# A helical minibinder against a CHRD domain protein

Our target, a CHRD domain-containing protein from Algoriphagus, has this sequence: MKKLLLSLGVVALLSSCAEPESDTYTGRVLEFQLYKSSDYEFQGTLSVKEKIGGTLEMGIDLSGPSATVDYQFPAHLHFGTYELADAPIAYLLTPIDAKTLESVTEIGKLSDGSALDFEGMKTFEGHVKIHLANDGPDYQVILVAGNIGPSAQLGFNKDQMAVCGNSY

Our starting design, a 73-residue minibinder, has this one: NEELMQLMMRYMQLMQQKQQLEQQRKQAKKSGSKKELQQVEQQIKRVQRRMKATLVRMEFKMQALELERLAAQ

Modelled complex:
Amino acid sequence: MKKLLLSLGVVALLSSCAEPESDTYTGRVLEFQLYKSSDYEFQGTLSVKEKIGGTLEMGIDLSGPSATVDYQFPAHLHFGTYELADAPIAYLLTPIDAKTLESVTEIGKLSDGSALDFEGMKTFEGHVKIHLANDGPDYQVILVAGNIGPSAQLGFNKDQMAVCGNSY
Amino acid sequence: NEELMQLMMRYMQLMQQKQQLEQQRKQAKKSGSKKELQQVEQQIKRVQRRMKATLVRMEFKMQALELERLAAQ
Repeated sequence: MKKLLLSLGVVALLSSCAEPESDTYTGRVLEFQLYKSSDYEFQGTLSVKEKIGGTLEMGIDLSGPSATVDYQFPAHLHFGTYELADAPIAYLLTPIDAKTLESVTEIGKLSDGSALDFEGMKTFEGHVKIHLANDGPDYQVILVAGNIGPSAQLGFNKDQMAVCGNSY
Repeated sequence: NEELMQLMMRYMQLMQQKQQLEQQRKQAKKSGSKKELQQVEQQIKRVQRRMKATLVRMEFKMQALELERLAAQ
């Protein structure tokens, strides 16, 4: 007799208890890790919340040092995985407030003219990079990075990350 | 600390660069060239952003040193 029942174990514990239903959100949520990518001790998460009407809201929440001056870290969503050199920017995310270490972006049309919705996240190949600055020598300092969508399952290897030459 | 000293020197260099650009802005206003004025103002904004980034790096380094001091208690 075949002994395959254990290999078909149900992973029902991964269903997230999303936020309560509200006038703004449908309750569907995805979460992705953003990994330390510099000598600065940052790490964080990117959340994807579906709004009523289908628009996605991307929230970034960092842990790490915070600033007392008014400053913002540039945040970019790119097509493809972080291994791709010169991966085009898909969307300019709201910069991270350096005091609160948070940002929230309502996602419109991507740079290729496409719309990204929650079903699209199931096949979206992308990554996020958060820079120390938007130009100059500090642009090359990536505070955190991570793959978004199914490629997030590949994990993170900083040695394989491509460093973009210029801001987009 | 060597990194803090390097960041301080960068900040001073950016201040000097900003002063030079502010003189160029005065000259562009006198010449009436809208193109020159726009270009110089963009450069001033870029330098100001780099000055702020340098201050943020200095602040982060000071925070890291303070945490090391507290952990040594």

The site on the target is mostly loops. Tyr40, Phe42, the stretch from Pro65 to Tyr71, Phe73 and Leu132 offer aromatic rings, nonpolar surface and backbone groups, while Asp135 and the helical Asp138 supply negative charge. The binder meets them mainly with its second helix.

Every structure here is modelled, and every verdict on binding is a prediction drawn from those models, never a measurement. We compare each candidate with the parent, meaning the best design so far. All substitutions are in the binder.

## Around the target's aspartates

We begin with isoleucine in place of Arg10, on the first helix. With the parent as the baseline, this lowers predicted affinity. The arginine forms a salt bridge with the target's Asp138, whereas uncharged isoleucine finds no steady partner. The bridges from binder Arg46 and Arg50 to target Asp135 also disappear, so the cost may extend beyond one charge pair. We keep the parent.

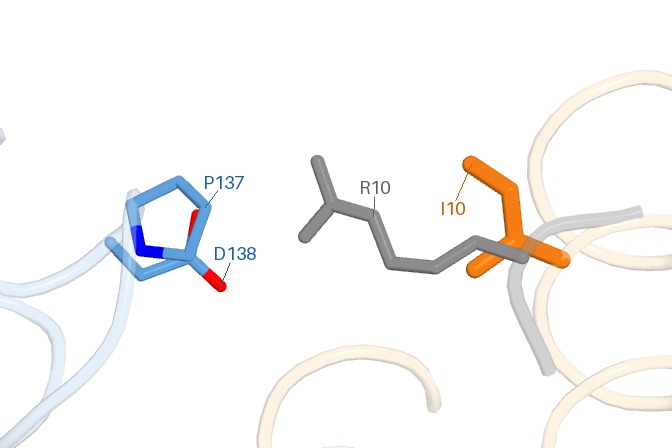
Isoleucine (orange, the new side chain) in place of Arg10 (gray, the old), with the target's Pro137 and Asp138 in blue. These views use one predicted model apiece and draw its polar contacts as dashes; the discussion ignores those that don't recur across predictions.

Now take isoleucine in place of Arg46, on the second helix. The computed consequence for complex formation is essentially nil. Arginine lies against the target's Asp135 and pairs with its charge; isoleucine only grazes it. That bridge seems dispensable, perhaps because binder Arg49 and Arg50 also reach Asp135 in the parent, which stays.

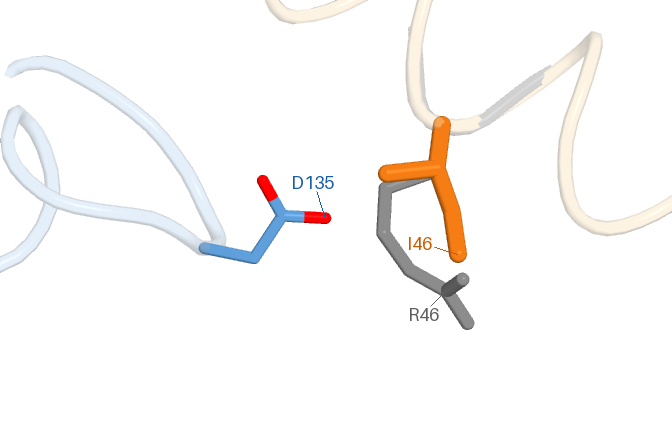
Isoleucine in place of Arg46, beside the target's Asp135.

The next candidate combines asparagine in place of Arg10, isoleucine in place of Arg46 and histidine in place of Gln63. Its modelled bond with the target is far weaker than the parent's. In the parent, these positions make salt bridges to the target's Asp138 and Asp135 and a hydrogen bond to its Ser66 backbone. The candidate has no reliable placement, so we cannot say what survives or blame any one substitution. We set it aside.

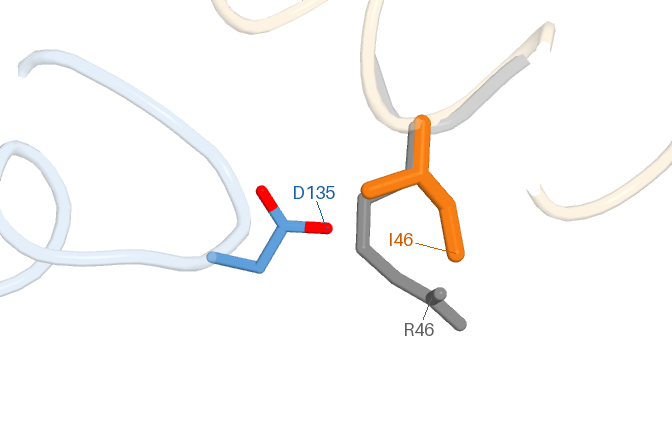
The substitution of isoleucine for Arg46 in this candidate, with the target's Asp135.

## The binder's outlying surface

With arginine in place of Gln42, on the second helix, the modelled candidate is seemingly no different as a binder. Neither side chain holds a contact with the target, so the added charge has no partner there. The parent stays.

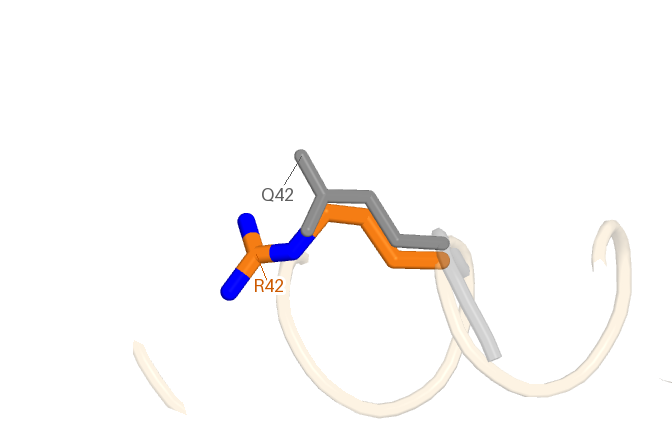
Arginine in place of Gln42, with no target residue close enough to draw.

Glutamate in place of Gln24, on the first helix, keeps predicted affinity at about the parent's level. An amide becomes an acid of similar size, neither engages the target, and we do not adopt it.

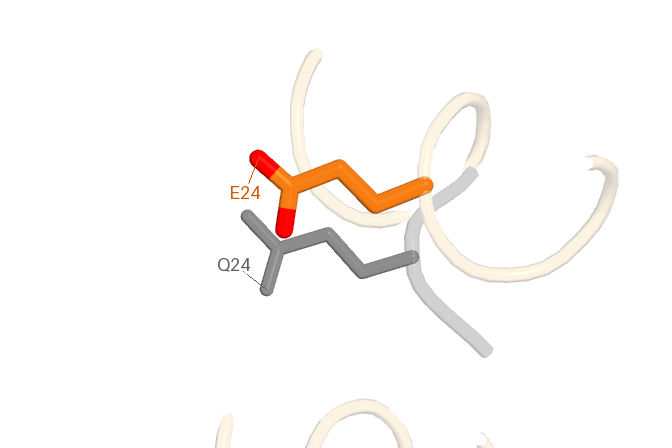
Glutamate in place of Gln24, with no target residue in range.

## Along the aromatic loops

Consider tyrosine in place of Ala53, on the second helix. For complex formation, the prediction is a large loss. Alanine's methyl group rests against the target's Tyr71, while the tyrosine candidate yields no trustworthy arrangement of the complex. A plausible reading is that a big, rigid ring cannot fit here. We keep alanine.

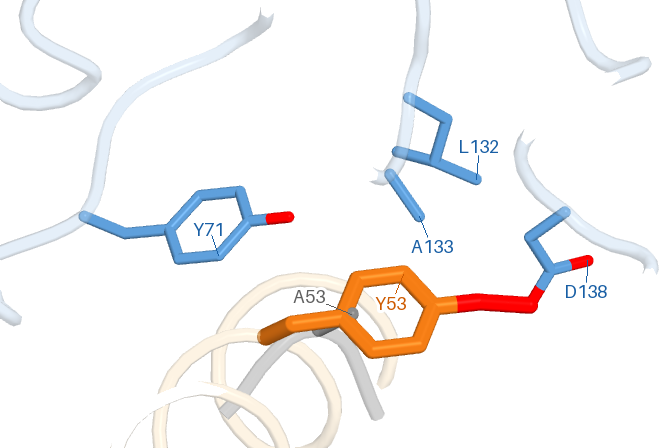
Tyrosine in place of Ala53, with the target's Tyr71, Leu132, Ala133 and Asp138.

Next come arginine in place of Gln42, isoleucine in place of Arg46 and tryptophan in place of Phe60, all on the second helix. The computed bond with the target is stronger than the parent's. Position 42 still makes no steady contact, and position 46 again gives up its bridge to target Asp135.

Phe60 nestles among the target's Tyr40, Phe42, Pro65, Ser66, Ala67 and Phe73. Tryptophan keeps the aromatic neighbours and Pro65, gives up packing against Ser66 and Ala67, and reaches Leu132. It also hydrogen-bonds to the backbone at Pro65 and Ser66; its ring has an NH donor that phenylalanine lacks. Binder Lys52 and Val56 gain contact with target Val69 too.

The other two substitutions were each neutral alone, which points toward tryptophan, but it is never tested by itself, so the gain belongs to the combination. All three enter the new parent.

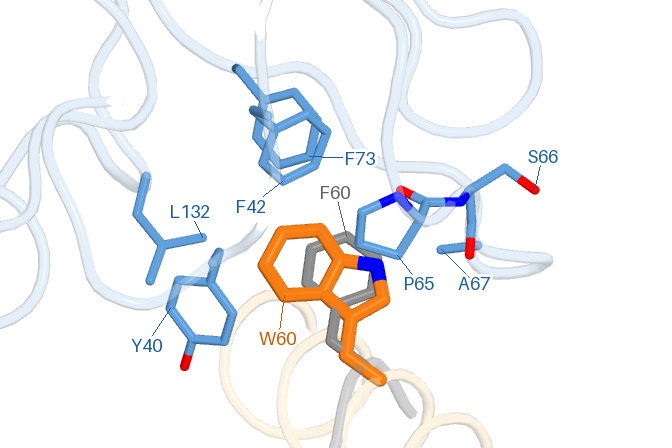
Tryptophan in place of Phe60, among the target's Tyr40, Phe42, Pro65, Ser66, Ala67, Phe73 and Leu132.

Now we put lysine in place of Arg10, glutamate in place of Gln19 and leucine in place of Arg57. Modelled with the target, this candidate appears to bind about as well as the parent. Lysine preserves the salt bridge to target Asp138, and position 19, on the first helix, stays clear of the interface.

Arg57, on the second helix, hydrogen-bonds to the target's Tyr40, lies against Leu132 and bridges to Asp138. Leucine offers only nonpolar contact with Tyr40 and Leu132, and binder Trp60 loses its hydrogen bond to target Pro65. Packing may compensate for the lost polar bonds, though the combined changes leave that uncertain. The parent stays.

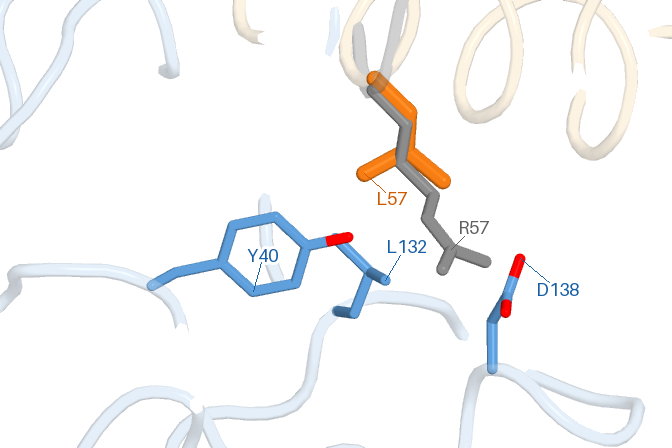
Leucine in place of Arg57, with the target's Tyr40, Leu132 and Asp138.

Asparagine in place of Arg49, on the second helix, raises predicted affinity above the parent's. In this parent the arginine no longer bridges to the target's Asp135 and merely brushes Tyr71 and Asn134. The shorter, neutral asparagine just brushes Tyr71. These contacts do not explain the gain, but we carry the substitution forward.

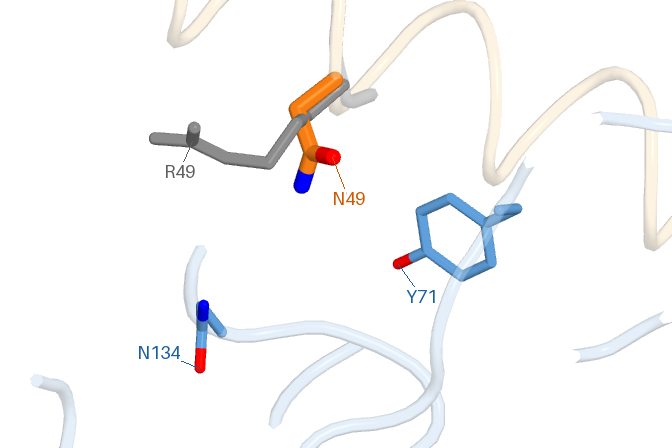
Asparagine in place of Arg49, near the target's Tyr71 and Asn134.

What about proline in place of Glu59? The expected effect on complex formation is a large loss. Glutamate sits against the target's Ala67 and Thr68 and hydrogen-bonds to both the side chain and backbone of Thr68. With proline, the model cannot settle on a bound position. Proline cannot make those side-chain bonds and lacks the backbone NH a helix relies on, so lost contacts and a distorted second helix are both possible causes. We keep glutamate.

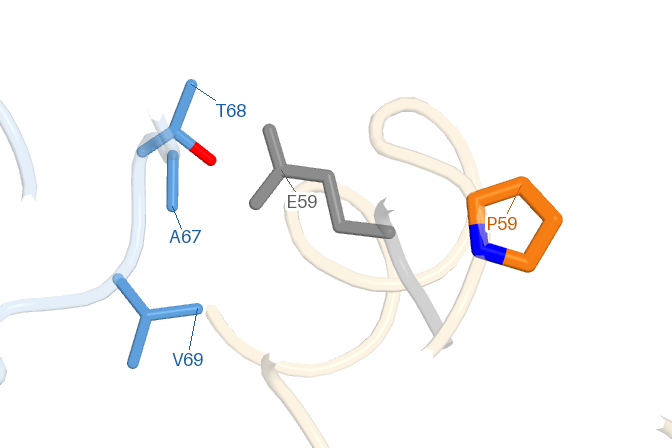
Proline in place of Glu59, laid onto the parent's pose beside the target's Ala67, Thr68 and Val69.

We return to position 53 with leucine in place of alanine. The predicted bond with the target is stronger than the parent's. Alanine touches only the target's Tyr71; leucine also reaches Leu132 and Asp138, and binder Asn49 now settles against Tyr71. Leucine probably fills spare room without the rigid bulk of tyrosine.

The predicted gain comes even though binder Arg10 loses its bridge to target Asp138 and binder Arg57 its contact with target Leu132. This candidate becomes the parent.

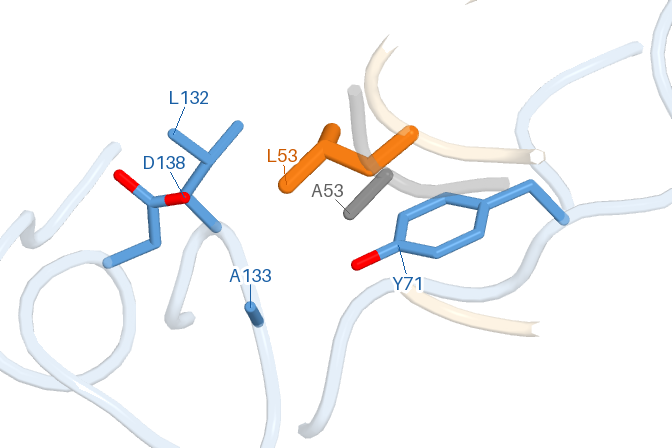
Leucine in place of Ala53, with the target's Tyr71, Leu132, Ala133 and Asp138.

## The second helix, from rim to centre

With glutamate in place of Gln43, the modelled candidate looks no different as a binder. Neither residue has a lasting contact with the target, and the parent stands.

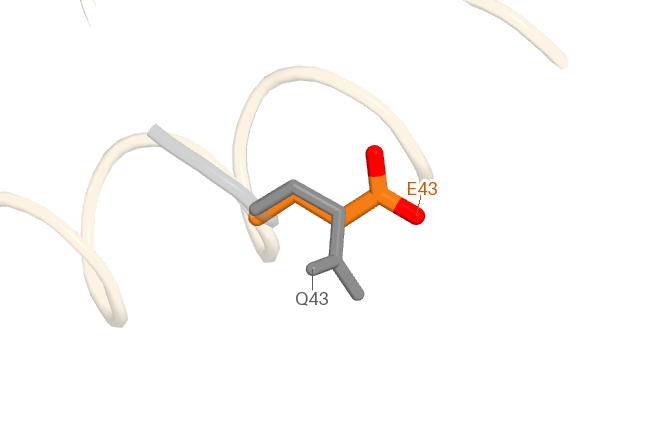
Glutamate in place of Gln43, with no target residue near enough to show.

Arginine in place of Lys45 leaves expected affinity near the parent's baseline. The positive charge is conserved and neither side chain engages the target, so we keep lysine.

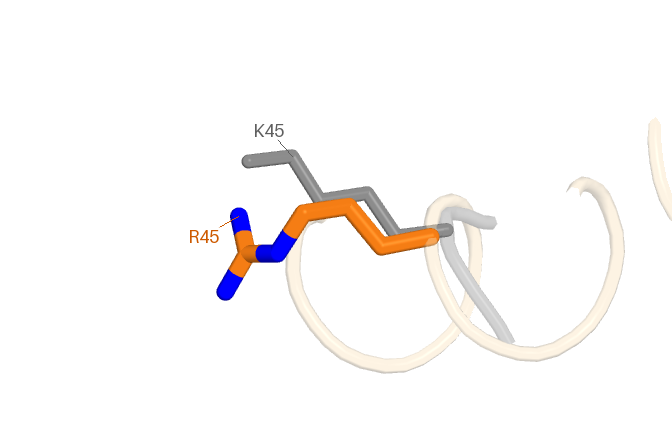
Arginine in place of Lys45, with no target residue within drawing distance.

Now try methionine in place of Leu53. The computed result for complex formation is a loss. Methionine keeps leucine's contacts with the target's Tyr71, Leu132 and Asp138 and adds Ala133, but binder Trp60 loses its hydrogen bond to target Pro65. The longer, more flexible chain may fit less snugly or shift the helix. Touching more of the target need not help, and leucine stays.

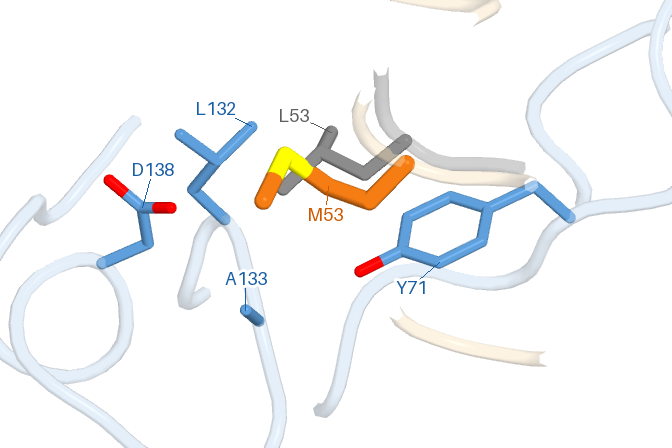
Methionine in place of Leu53, with the target's Tyr71, Leu132, Ala133 and Asp138.

## Flanking positions on both helices

This candidate has glutamate in place of Gln16 and leucine in place of Gln17 on the first helix, plus lysine in place of Gln48 on the second. Its predicted bond with the target is about as strong as the parent's. None of these positions holds on to the target before or after, and we adopt none of the substitutions.

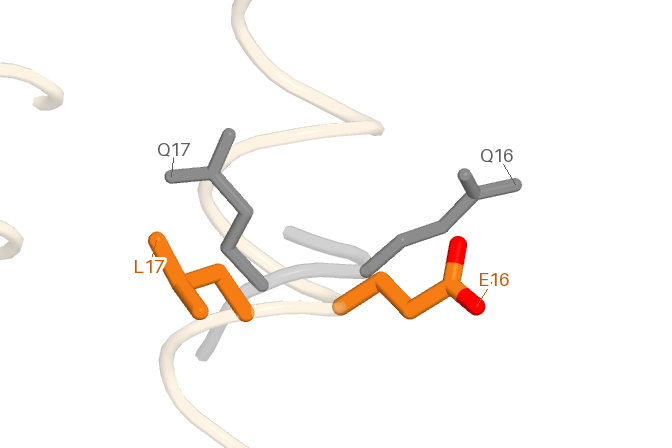
Glutamate in place of Gln16 and leucine in place of Gln17, with no target residue close by.

With lysine in place of Ala64, on the second helix, the modelled candidate seems to bind much as the parent does. Even the longer, charged side chain finds no steady partner on the target, so the parent stays.

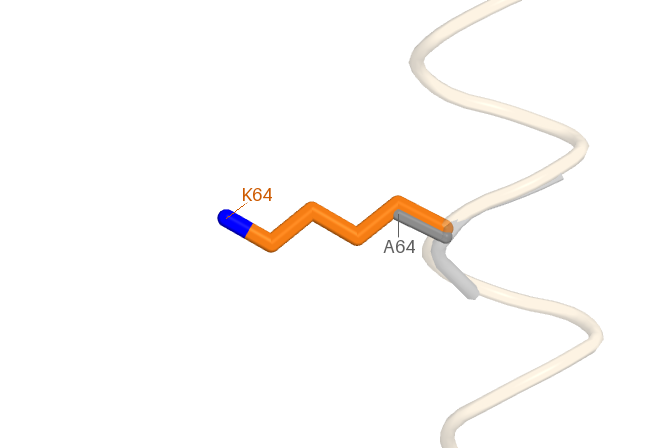
Lysine in place of Ala64, with no target residue close enough to draw.

## What the target asks of a binder

The best design carries Arg42, Ile46, Asn49, Leu53 and Trp60. It is predicted to bind far better than the start, with a confidently modelled interface.

Its sequence is: NEELMQLMMRYMQLMQQKQQLEQQRKQAKKSGSKKELQQVERQIKIVQNRMKLTLVRMEWKMQALELERLAAQ

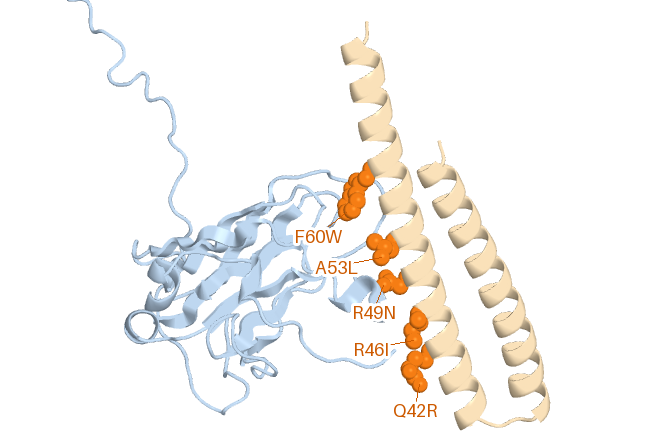
The whole final complex, with the target pale blue, the binder pale orange and the side chains that differ from the start as orange spheres.

The predictions favor an unbroken second helix with a nonpolar centre. At binder position 60, they favor a large aromatic that can also donate a hydrogen bond, in the target's pocket around Tyr40, Phe42 and Phe73, though tryptophan is tested only in combination. At 53, they favor medium-sized, branched leucine against the target's Tyr71 and Leu132. Binder Leu55 and Val56 add packing against target Val69, and neutral asparagine is preferred to arginine at 49.

Polar contacts frame that centre in the model. Binder Arg50, Lys52 and Arg57 pair with the target's Asp135, Asp70 and Asp138 respectively, while binder Glu59 and Gln63 hydrogen-bond to target Thr68 and Ser66. Not every charge seems essential: position 46 tolerates isoleucine, and 57 tolerates leucine in one combination.

The predictions argue against tyrosine or methionine in place of Leu53 and against proline at 59. They also suggest caution about removing the charge at 10, although the best design no longer uses that salt bridge. Substitutions at positions with no steady target contact offer no predicted gain on their own.